# Editing a minibinder against dihydrofolate reductase

The target is dihydrofolate reductase: MRIAIIAAIGKNRVIGKDGKLPWHISDDLKRFKRLTVGQAVLMGRKTWESLGQPLPNRRNIVITSSPIKDVECYPSINSALDALKDQAKVFIIGGAQVYAALFDQADELYLTFVDQEMEGDAYFPPFEDVLQRHFKVITREKHAGYEFLDYVRTT

The starting binder is: MEELRRKLEEDSEIQERIYRRIKELVEKDPERFADIDELAILATMRFREALRAAEGASPETIRMIIEHQRSILEFMRELLEEILEAIAQ

Folding the sequences together gives this model.
């Protein structure tokens, strides 16, 4: 099973924040949909609470110790991965704790880098060294104020 | 700080109202509006993540969150307008 991370990252690894209008929320969301449709998506409890309902046409999986009615839940990341071992690919869609736990196992990264400095208390794992040493850029799409970068792990 | 929190609350009420309206219209023709529905779900997720980030944040950070949330609201209004225009054909 391939593990893919999809995330939007501000400067200094801050997640989910930009006061500048054209980090183009519509382009990011359309890319998210295009990449994840038909796949499994894995998220923490707080990300589920933000989502509020399952994403259509996807296997939605939530990591939580308190099961949610009519939602596929597992109490731990390891139990979720065991349930997914026959799945071809799973997308990690947040939040910070799930990203941190799975970053070293990720085979693919689909990152949006927003060219804006922000304050925040939720962070993506330190990545610059890992990206340089262990990943290869497959796709780069540069825009004013942001860029999309797709990575594949090489080592 | 109290003024910033009031803005967060007001914008949250607006977001919920727009989202509810989109969901109501989508339900009338789910196949036709499936793409809009999904974008609305995702935009709502981003809005709520931003709201959670505002908890315990500095006033400067909350101002930046409000600006981000308002860009999300603008996108959601465009989704709603797209549905309404399609229905009015």
């Amino acid at each position: 099973m391939r593990i893919a991370i999809i995330a939007a990252i501000g400067k200094n690894r801050v997640i989910g924040k930009d006061g500048k209008l054209p980090w183009h929320i519509s382009d990011d969301l359309k890319r998210f949909k295009r990449l994840t449709v038909g796949q499994a998506v894995l998220m923490g409890r707080k990300t589920w609470e933000s989502l509020g309902q399952p994403l259509p046409n996807r296997r939605n999986i939530v990591i939580t110790s308190s099961p949610i009615k009519d939602v596929e839940c597992y109490p731990s990341i390891n139990s979720a991965l065991d349930a997914l071992k026959d799945q071809a690919k799973v997308f990690i869609i947040g939040g910070a704790q799930v990203y941190a736990a799975l970053f070293d196992q990720a085979d693919e990264l689909y990152l949006t880098f927003v060219d804006q400095e922000m304050e925040g208390d939720a962070y993506f794992p330190p990545f610059e060294d890992v990206l340089q040493r262990h990943f290869k850029v497959i796709t780069r799409e540069k825009h004013a104020g942001y860029e999309f970068l797709d990575y594949v792990r090489t080592t | 700080m109290e003024e910033l929190r009031r803005k967060l609350e007001e914008d949250s009420e607006i977001q919920e109202r727009i989202y509810r309206r989109i969901k109501e219209l989508v339900e009338k023709d789910p196949e036709r509006f499936a793409d809009i529905d999904e974008l609305a779900i995702l935009a709502t997720m981003r809005f709520r993540e931003a709201l959670r980030a505002a908890e315990g944040a500095s006033p400067e950070t909350i101002r930046m969150i409000i600006e981000h949330q308002r860009s999300i609201l603008e996108f959601m209004r465009e989704l709603l307008e797209e549905i309404l225009e399609a229905i009015a054909q």

All structures and binding outcomes here are computational predictions, and none has been measured.

## Helix 1 and helix 3

Q: What does D11→N/Q15→M do to the starting binder?

A: The modelled interaction is essentially unchanged. Neither helix 1 position holds a steady contact with the target before or after, though a few contacts shift elsewhere. The starting binder remains the template, the best design so far, on which each mutant is built and against which it is judged.

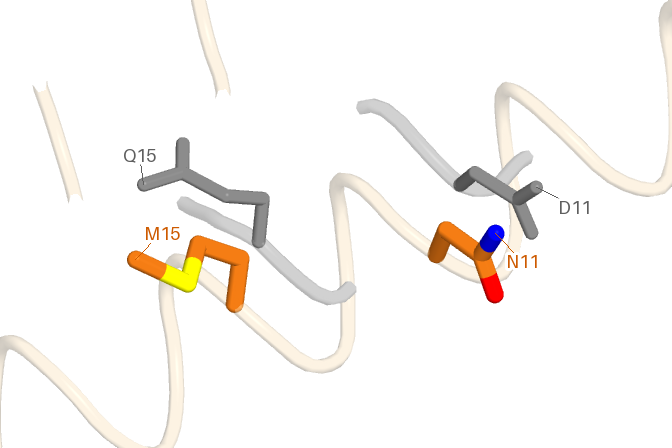
D11→N/Q15→M, with old side chains gray and new ones orange; target residues, blue in close-ups, are too distant to appear here. Only one of the repeated predictions is pictured each time, with dashes for its possible hydrogen bonds; the text follows the consensus of the predictions, so the two can differ.

Q: How does M64→Q/F75→Y, in helix 3, fare?

A: It outperforms the template in silico, and both edits are kept. Position 64 gives up packing against target M118 and only grazes target N12 and V14. Y75 adds a hydroxyl while keeping the ring against target I25, S26 and L29. The contacts do not explain the gain, and neither edit can be credited alone.

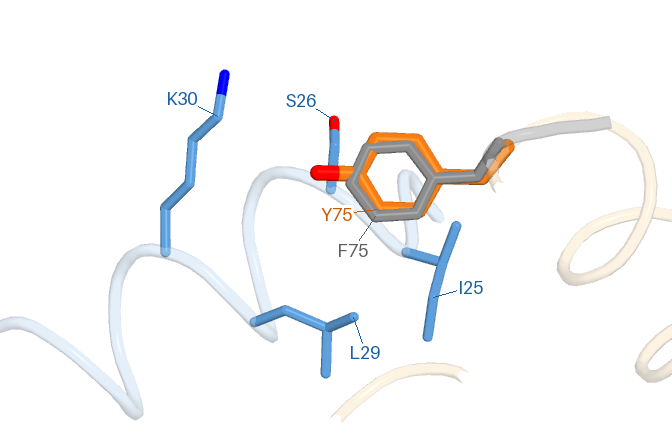
F75→Y beside target I25, S26, L29 and K30.

## Helix 2 around target S50

Q: What happens with R48→I/E67→F?

A: The modelled interaction gets much weaker, and the binder can no longer be placed reliably. In the template, R48 lies against target S50 and hydrogen-bonds to its backbone, while binder E67 has no steady partner. An isoleucine side chain cannot make that bond, a plausible cause, although the new phenylalanine may contribute.

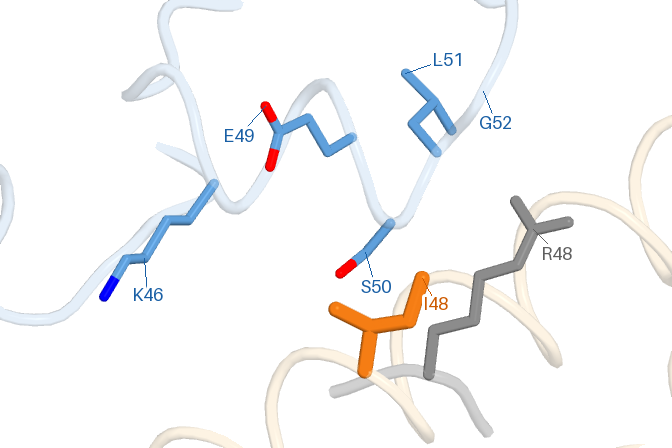
R48→I laid onto the template's pose, near target K46, S50 and L51.

Q: What does M45→W do in the middle of helix 2?

A: The modelled interaction gets stronger, and this mutant becomes the template. Methionine touches target S50 and L51; tryptophan keeps those and also reaches target F32, T47 and I93. Nearby, binder E49 takes over from R52 in hydrogen-bonding to target S50. This lone edit earns the credit, probably because the broad indole fills a largely hydrophobic pocket better than a slim methionine does.

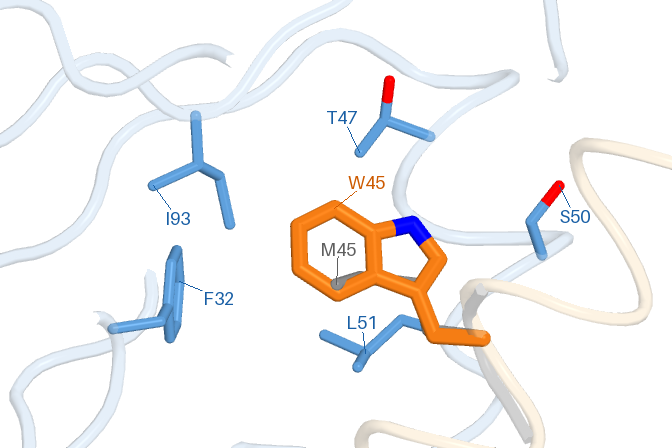
M45→W among target F32, T47, S50, L51 and I93.

Q: What about R48→N on its own?

A: It is predicted to be tolerated, without a gain, so the template keeps R48. Asparagine, like arginine, rests against target S50 and hydrogen-bonds to its backbone. This suggests that a hydrogen-bond donor matters more here than length or positive charge.

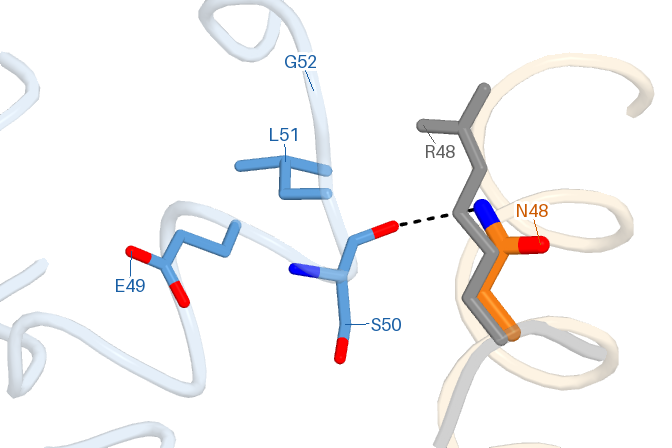
R48→N next to target S50, L51 and G52.

## Position 67 and the flanks of helix 2

Q: How does A50→V/E67→P compare?

A: It performs on a par with the template in silico and is not kept. Binder position 50 has no steady target contact as either residue, and proline at 67 removes only a glancing touch on target I15. Proline often disrupts helices, but no cost shows in this prediction.

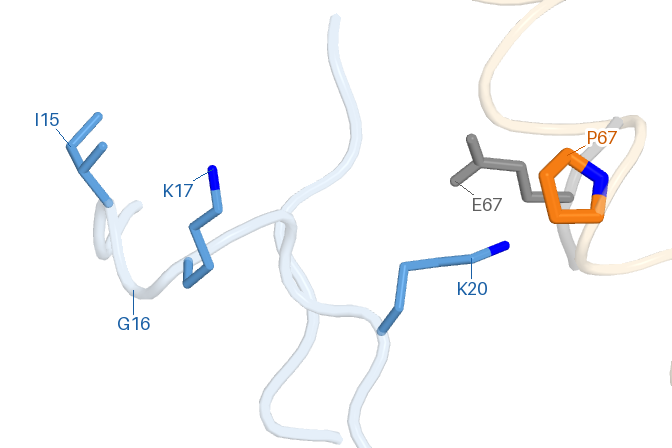
E67→P near target I15, G16, K17 and K20.

Q: What is the effect of L39→G/E67→L?

A: The pair is computed to be neutral, and the template stays. Binder L39 leans on target L29 and K30, whereas glycine only skims that leucine. L67 loses the faint contact with target I15. Binder E38 gains a salt bridge to target K33, which may offset the lost packing.

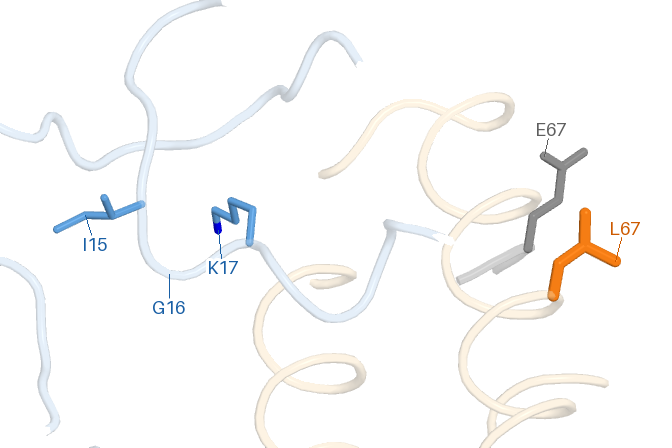
E67→L near target I15, G16 and K17.

## The hydrophobic patch and its polar rim

Q: What comes of I41→Y/L42→H?

A: It is predicted to be severely damaging, leaving no dependable bound structure. In the template, I41 meets target Q53 and P56, and L42 nestles against target L29, F32 and L55. Polar histidine probably suits that oily patch poorly, and tyrosine may crowd position 41, but their effects cannot be separated here.

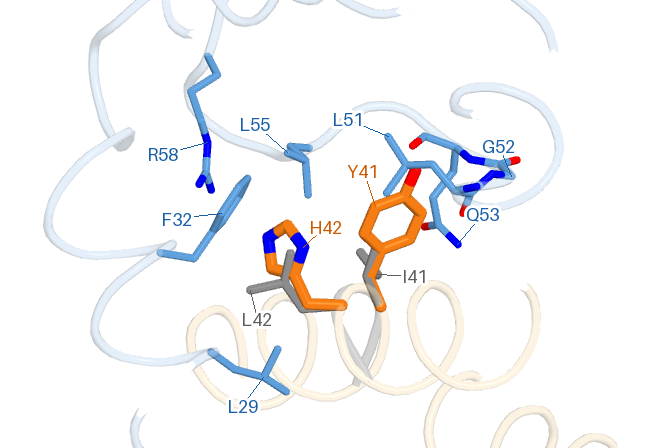
I41→Y/L42→H laid onto the template's pose, with target L29, F32, Q53 and L55.

Q: And E38→Y/A53→G/T61→V?

A: This mutant underperforms by a wide margin in silico, and its placement is uncertain. Of these binder residues, only E38 steadily engages the target in the template, touching target K33 and P56 and forming a salt bridge with target R58. Losing that charge is a likely cause, though glycine at 53 could also loosen helix 2.

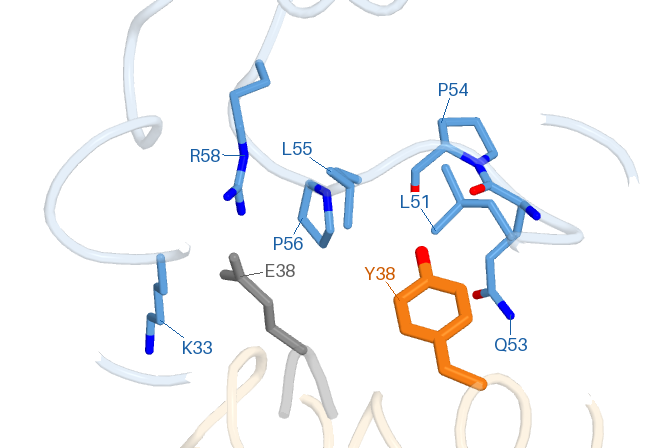
E38→Y laid onto the template's pose, near target K33, P56 and R58.

Q: Where does Y19→N/R52→N/R70→Y lead?

A: To a far weaker modelled interaction, with no trustworthy pose. Binder Y19 hydrogen-bonds to target Q53, and binder R52 lies along target K46 and bonds to its backbone. Asparagine may be too short to reach either partner. Binder R70 has no steady contact to lose, though its edit cannot be ruled out.

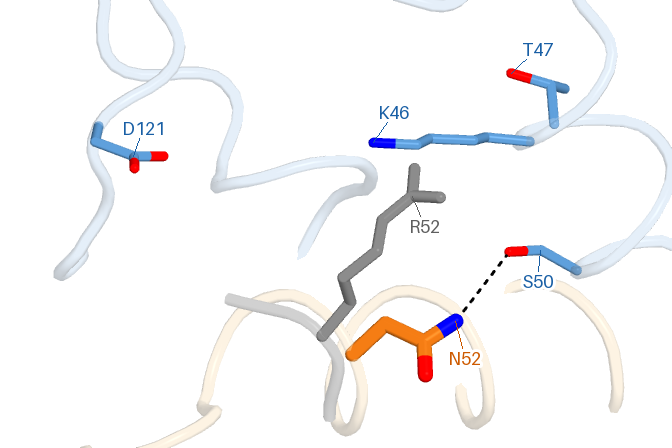
R52→N with target K46, T47, S50 and D121.

Q: What does D35→L/R46→I/A53→I change?

A: The combination is computed to be highly unfavorable, and the binder's position becomes unclear. The template has salt bridges from binder D35 to target K33 and from binder R46 to target D28; R46 also touches target L29. Hydrophobic replacements cannot pair with those charges, which may explain the drop. Binder A53 has no steady target contact.

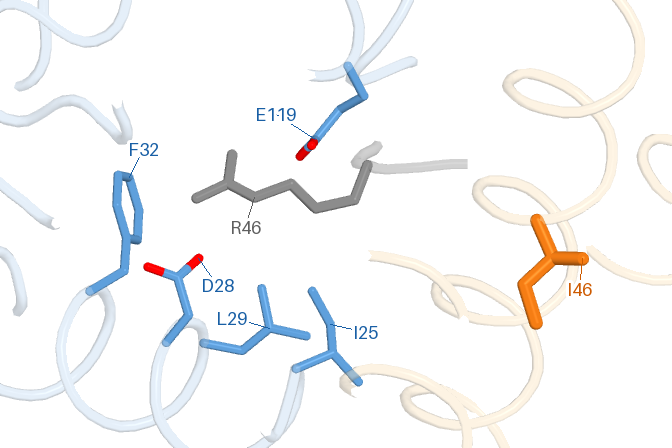
R46→I laid onto the template's pose, near target I25, D28 and L29.

Q: How does K23→T/D35→E turn out?

A: The modelled interaction holds level, and the template is unchanged. Threonine drops the helix 1 hydrogen bond from K23 to target Q53, and E35 only brushes target K33, where aspartate makes a salt bridge. Binder T61 picks up packing against target E119. The D35 bridge thus looks dispensable, which points toward R46 in the previous mutant without proving it.

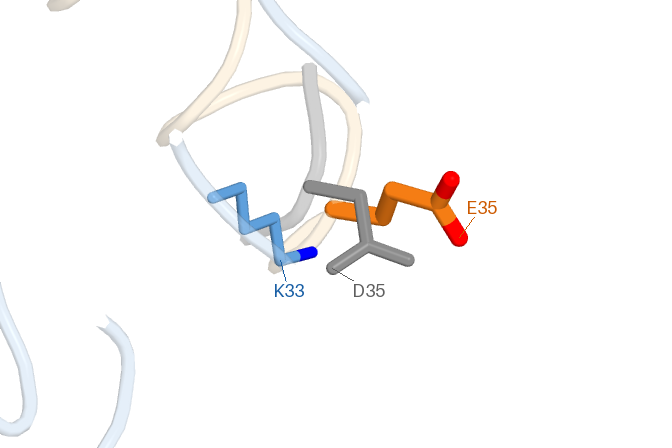
D35→E beside target K33.

## Helices 2 and 3 across target L29 and S50

Q: What follows from L42→Y/R70→F?

A: The modelled interaction weakens sharply, and no bound arrangement is convincing. Binder R70 has no steady partner, so suspicion falls on L42 and its fit against target L29, F32 and L55. Tyrosine is bulkier and more polar than leucine and may not fit there, even though a large ring suits nearby position 45.

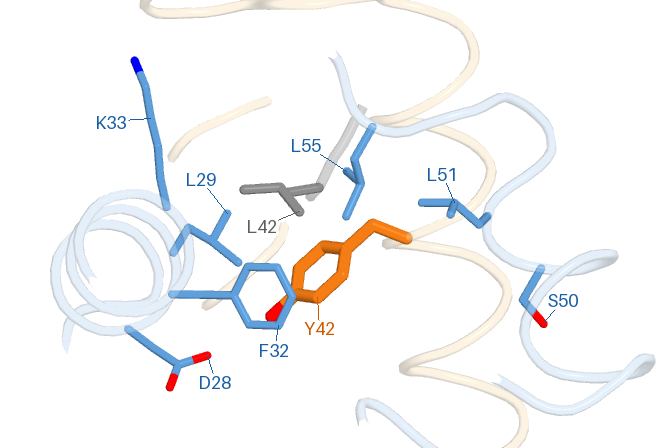
L42→Y laid onto the template's pose, among target L29, F32, K33 and L55.

Q: How does R48→F/R52→Y/Y75→F perform?

A: It underperforms badly in silico, with no reliable pose to inspect. Binder R48 and R52 hydrogen-bond to the backbone of target S50 and K46, respectively, and rigid rings probably cannot reproduce those bonds. Y75→F is a less likely culprit, since phenylalanine covers the same target I25, S26 and L29 in the starting binder.

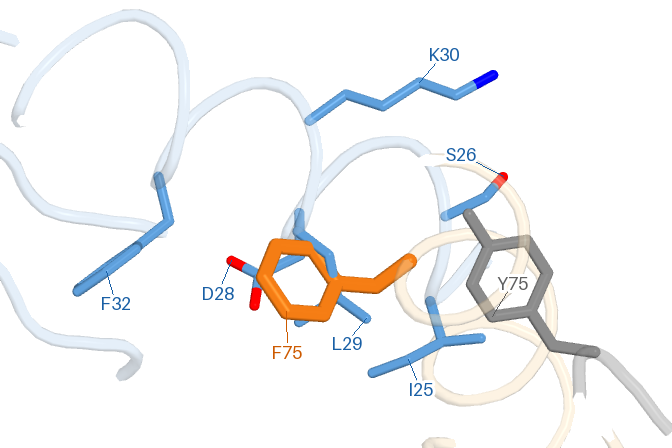
Y75→F laid onto the template's pose, beside target I25, S26 and L29.

Q: What about K23→R/L42→H/E49→D?

A: It is predicted to be very damaging, and the binder shifts on the target. H42 still touches target L29 and F32, but loses target L55 and hydrogen-bonds to target D28. D49 leaves target S50 for target G19, and R23 keeps only a faint contact with target Q53 in place of a hydrogen bond.

Elsewhere, binder L39 and R46 lose some packing, while E38 and R52 gain polar contacts. Every mutant that replaces L42 fares much worse, which implicates that position, although none changes it alone.

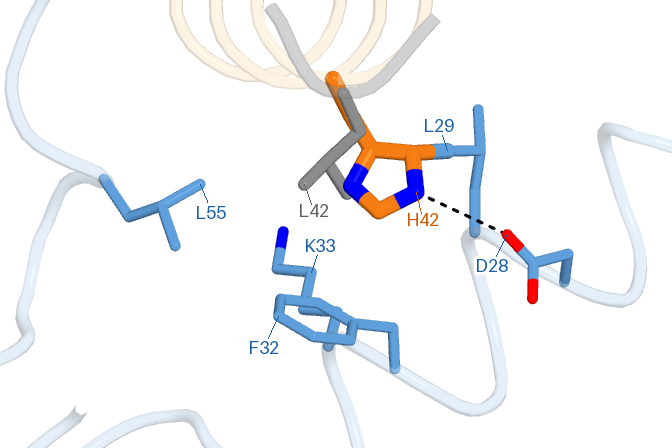
L42→H with target D28, L29, F32, K33 and L55.

## Polar contacts near target R58 and Q53

Q: What is the result of E38→D/E67→A/H68→E?

A: The set is predicted to be advantageous and becomes the template. D38 keeps the salt bridge to target R58 and the packing against target K33 and P56, while binder D35, L39 and L42 all gain packing against target K33. The shorter acid may let helix 2 settle closer.

In helix 3, A67 loses a light touch on target I15, and position 68 goes from grazing target W23 and I25 to grazing target V14 and W23. No single edit can be assigned the gain.

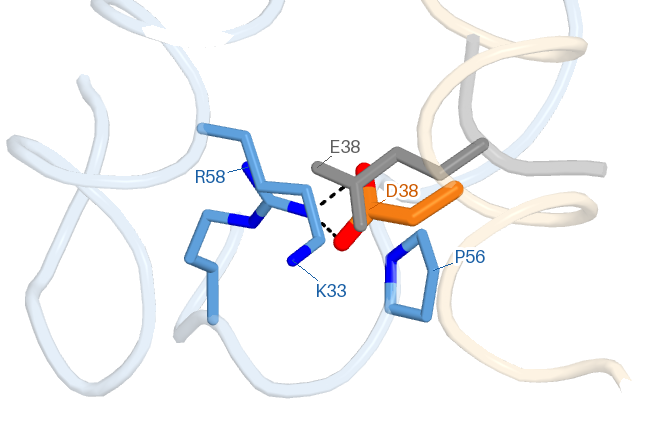
E38→D with target K33, P56 and R58.

Q: What does K23→R/R48→N do to this template?

A: It is computed to be about neutral and is not adopted. Binder K23 now only skims target Q53, so little is lost when arginine makes no steady contact. N48 keeps the packing and backbone hydrogen bond at target S50 but loses R48's bond to the backbone of target L51, apparently at little cost.

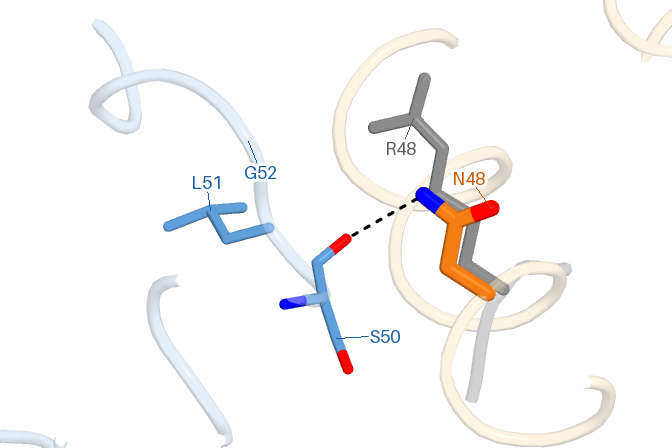
R48→N beside target S50, L51 and G52.

## The whole interface

The best design carries E38→D/M45→W/M64→Q/E67→A/H68→E/F75→Y. It far outperforms the starting binder in silico, and its interface is predicted with confidence.

Its sequence is: MEELRRKLEEDSEIQERIYRRIKELVEKDPERFADIDDLAILATWRFREALRAAEGASPETIRQIIAEQRSILEYMRELLEEILEAIAQ

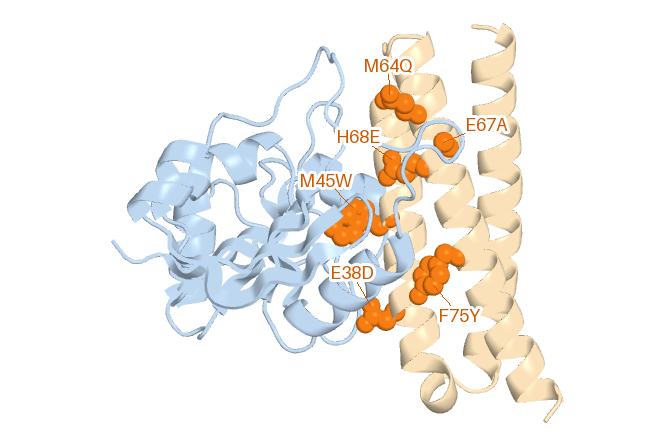
The whole final complex, with the target pale blue, the binder pale orange and side chains that differ from the start as orange spheres.

The predictions favor a binder whose helix 2 presents a hydrophobic center: a large aromatic at 45, reaching target F32, T47, S50, L51 and I93, and leucine at 42, against target L29, F32, K33 and L55. W45 is the only improvement traced to a single edit. Binder L39 and I41 extend this surface, while I72 and the ring of Y75 cover the region around target I25.

Around that center, they favor an acid at 38 for target R58, arginine at 46 for target D28, and hydrogen-bond donors for the target's backbone: arginine or asparagine at 48, and arginine at 52. Binder Y19 adds a hydrogen bond to target Q53. Most of these preferences are inferred from combined edits.

Binder positions 11, 15, 23, 39, 50 and 67 each accept at least one substitution. The edits to avoid, on these predictions, are polar or bulky rings at 42, hydrophobic or aromatic replacements at 38, 46, 48 and 52, and shortening Y19 and R52 together.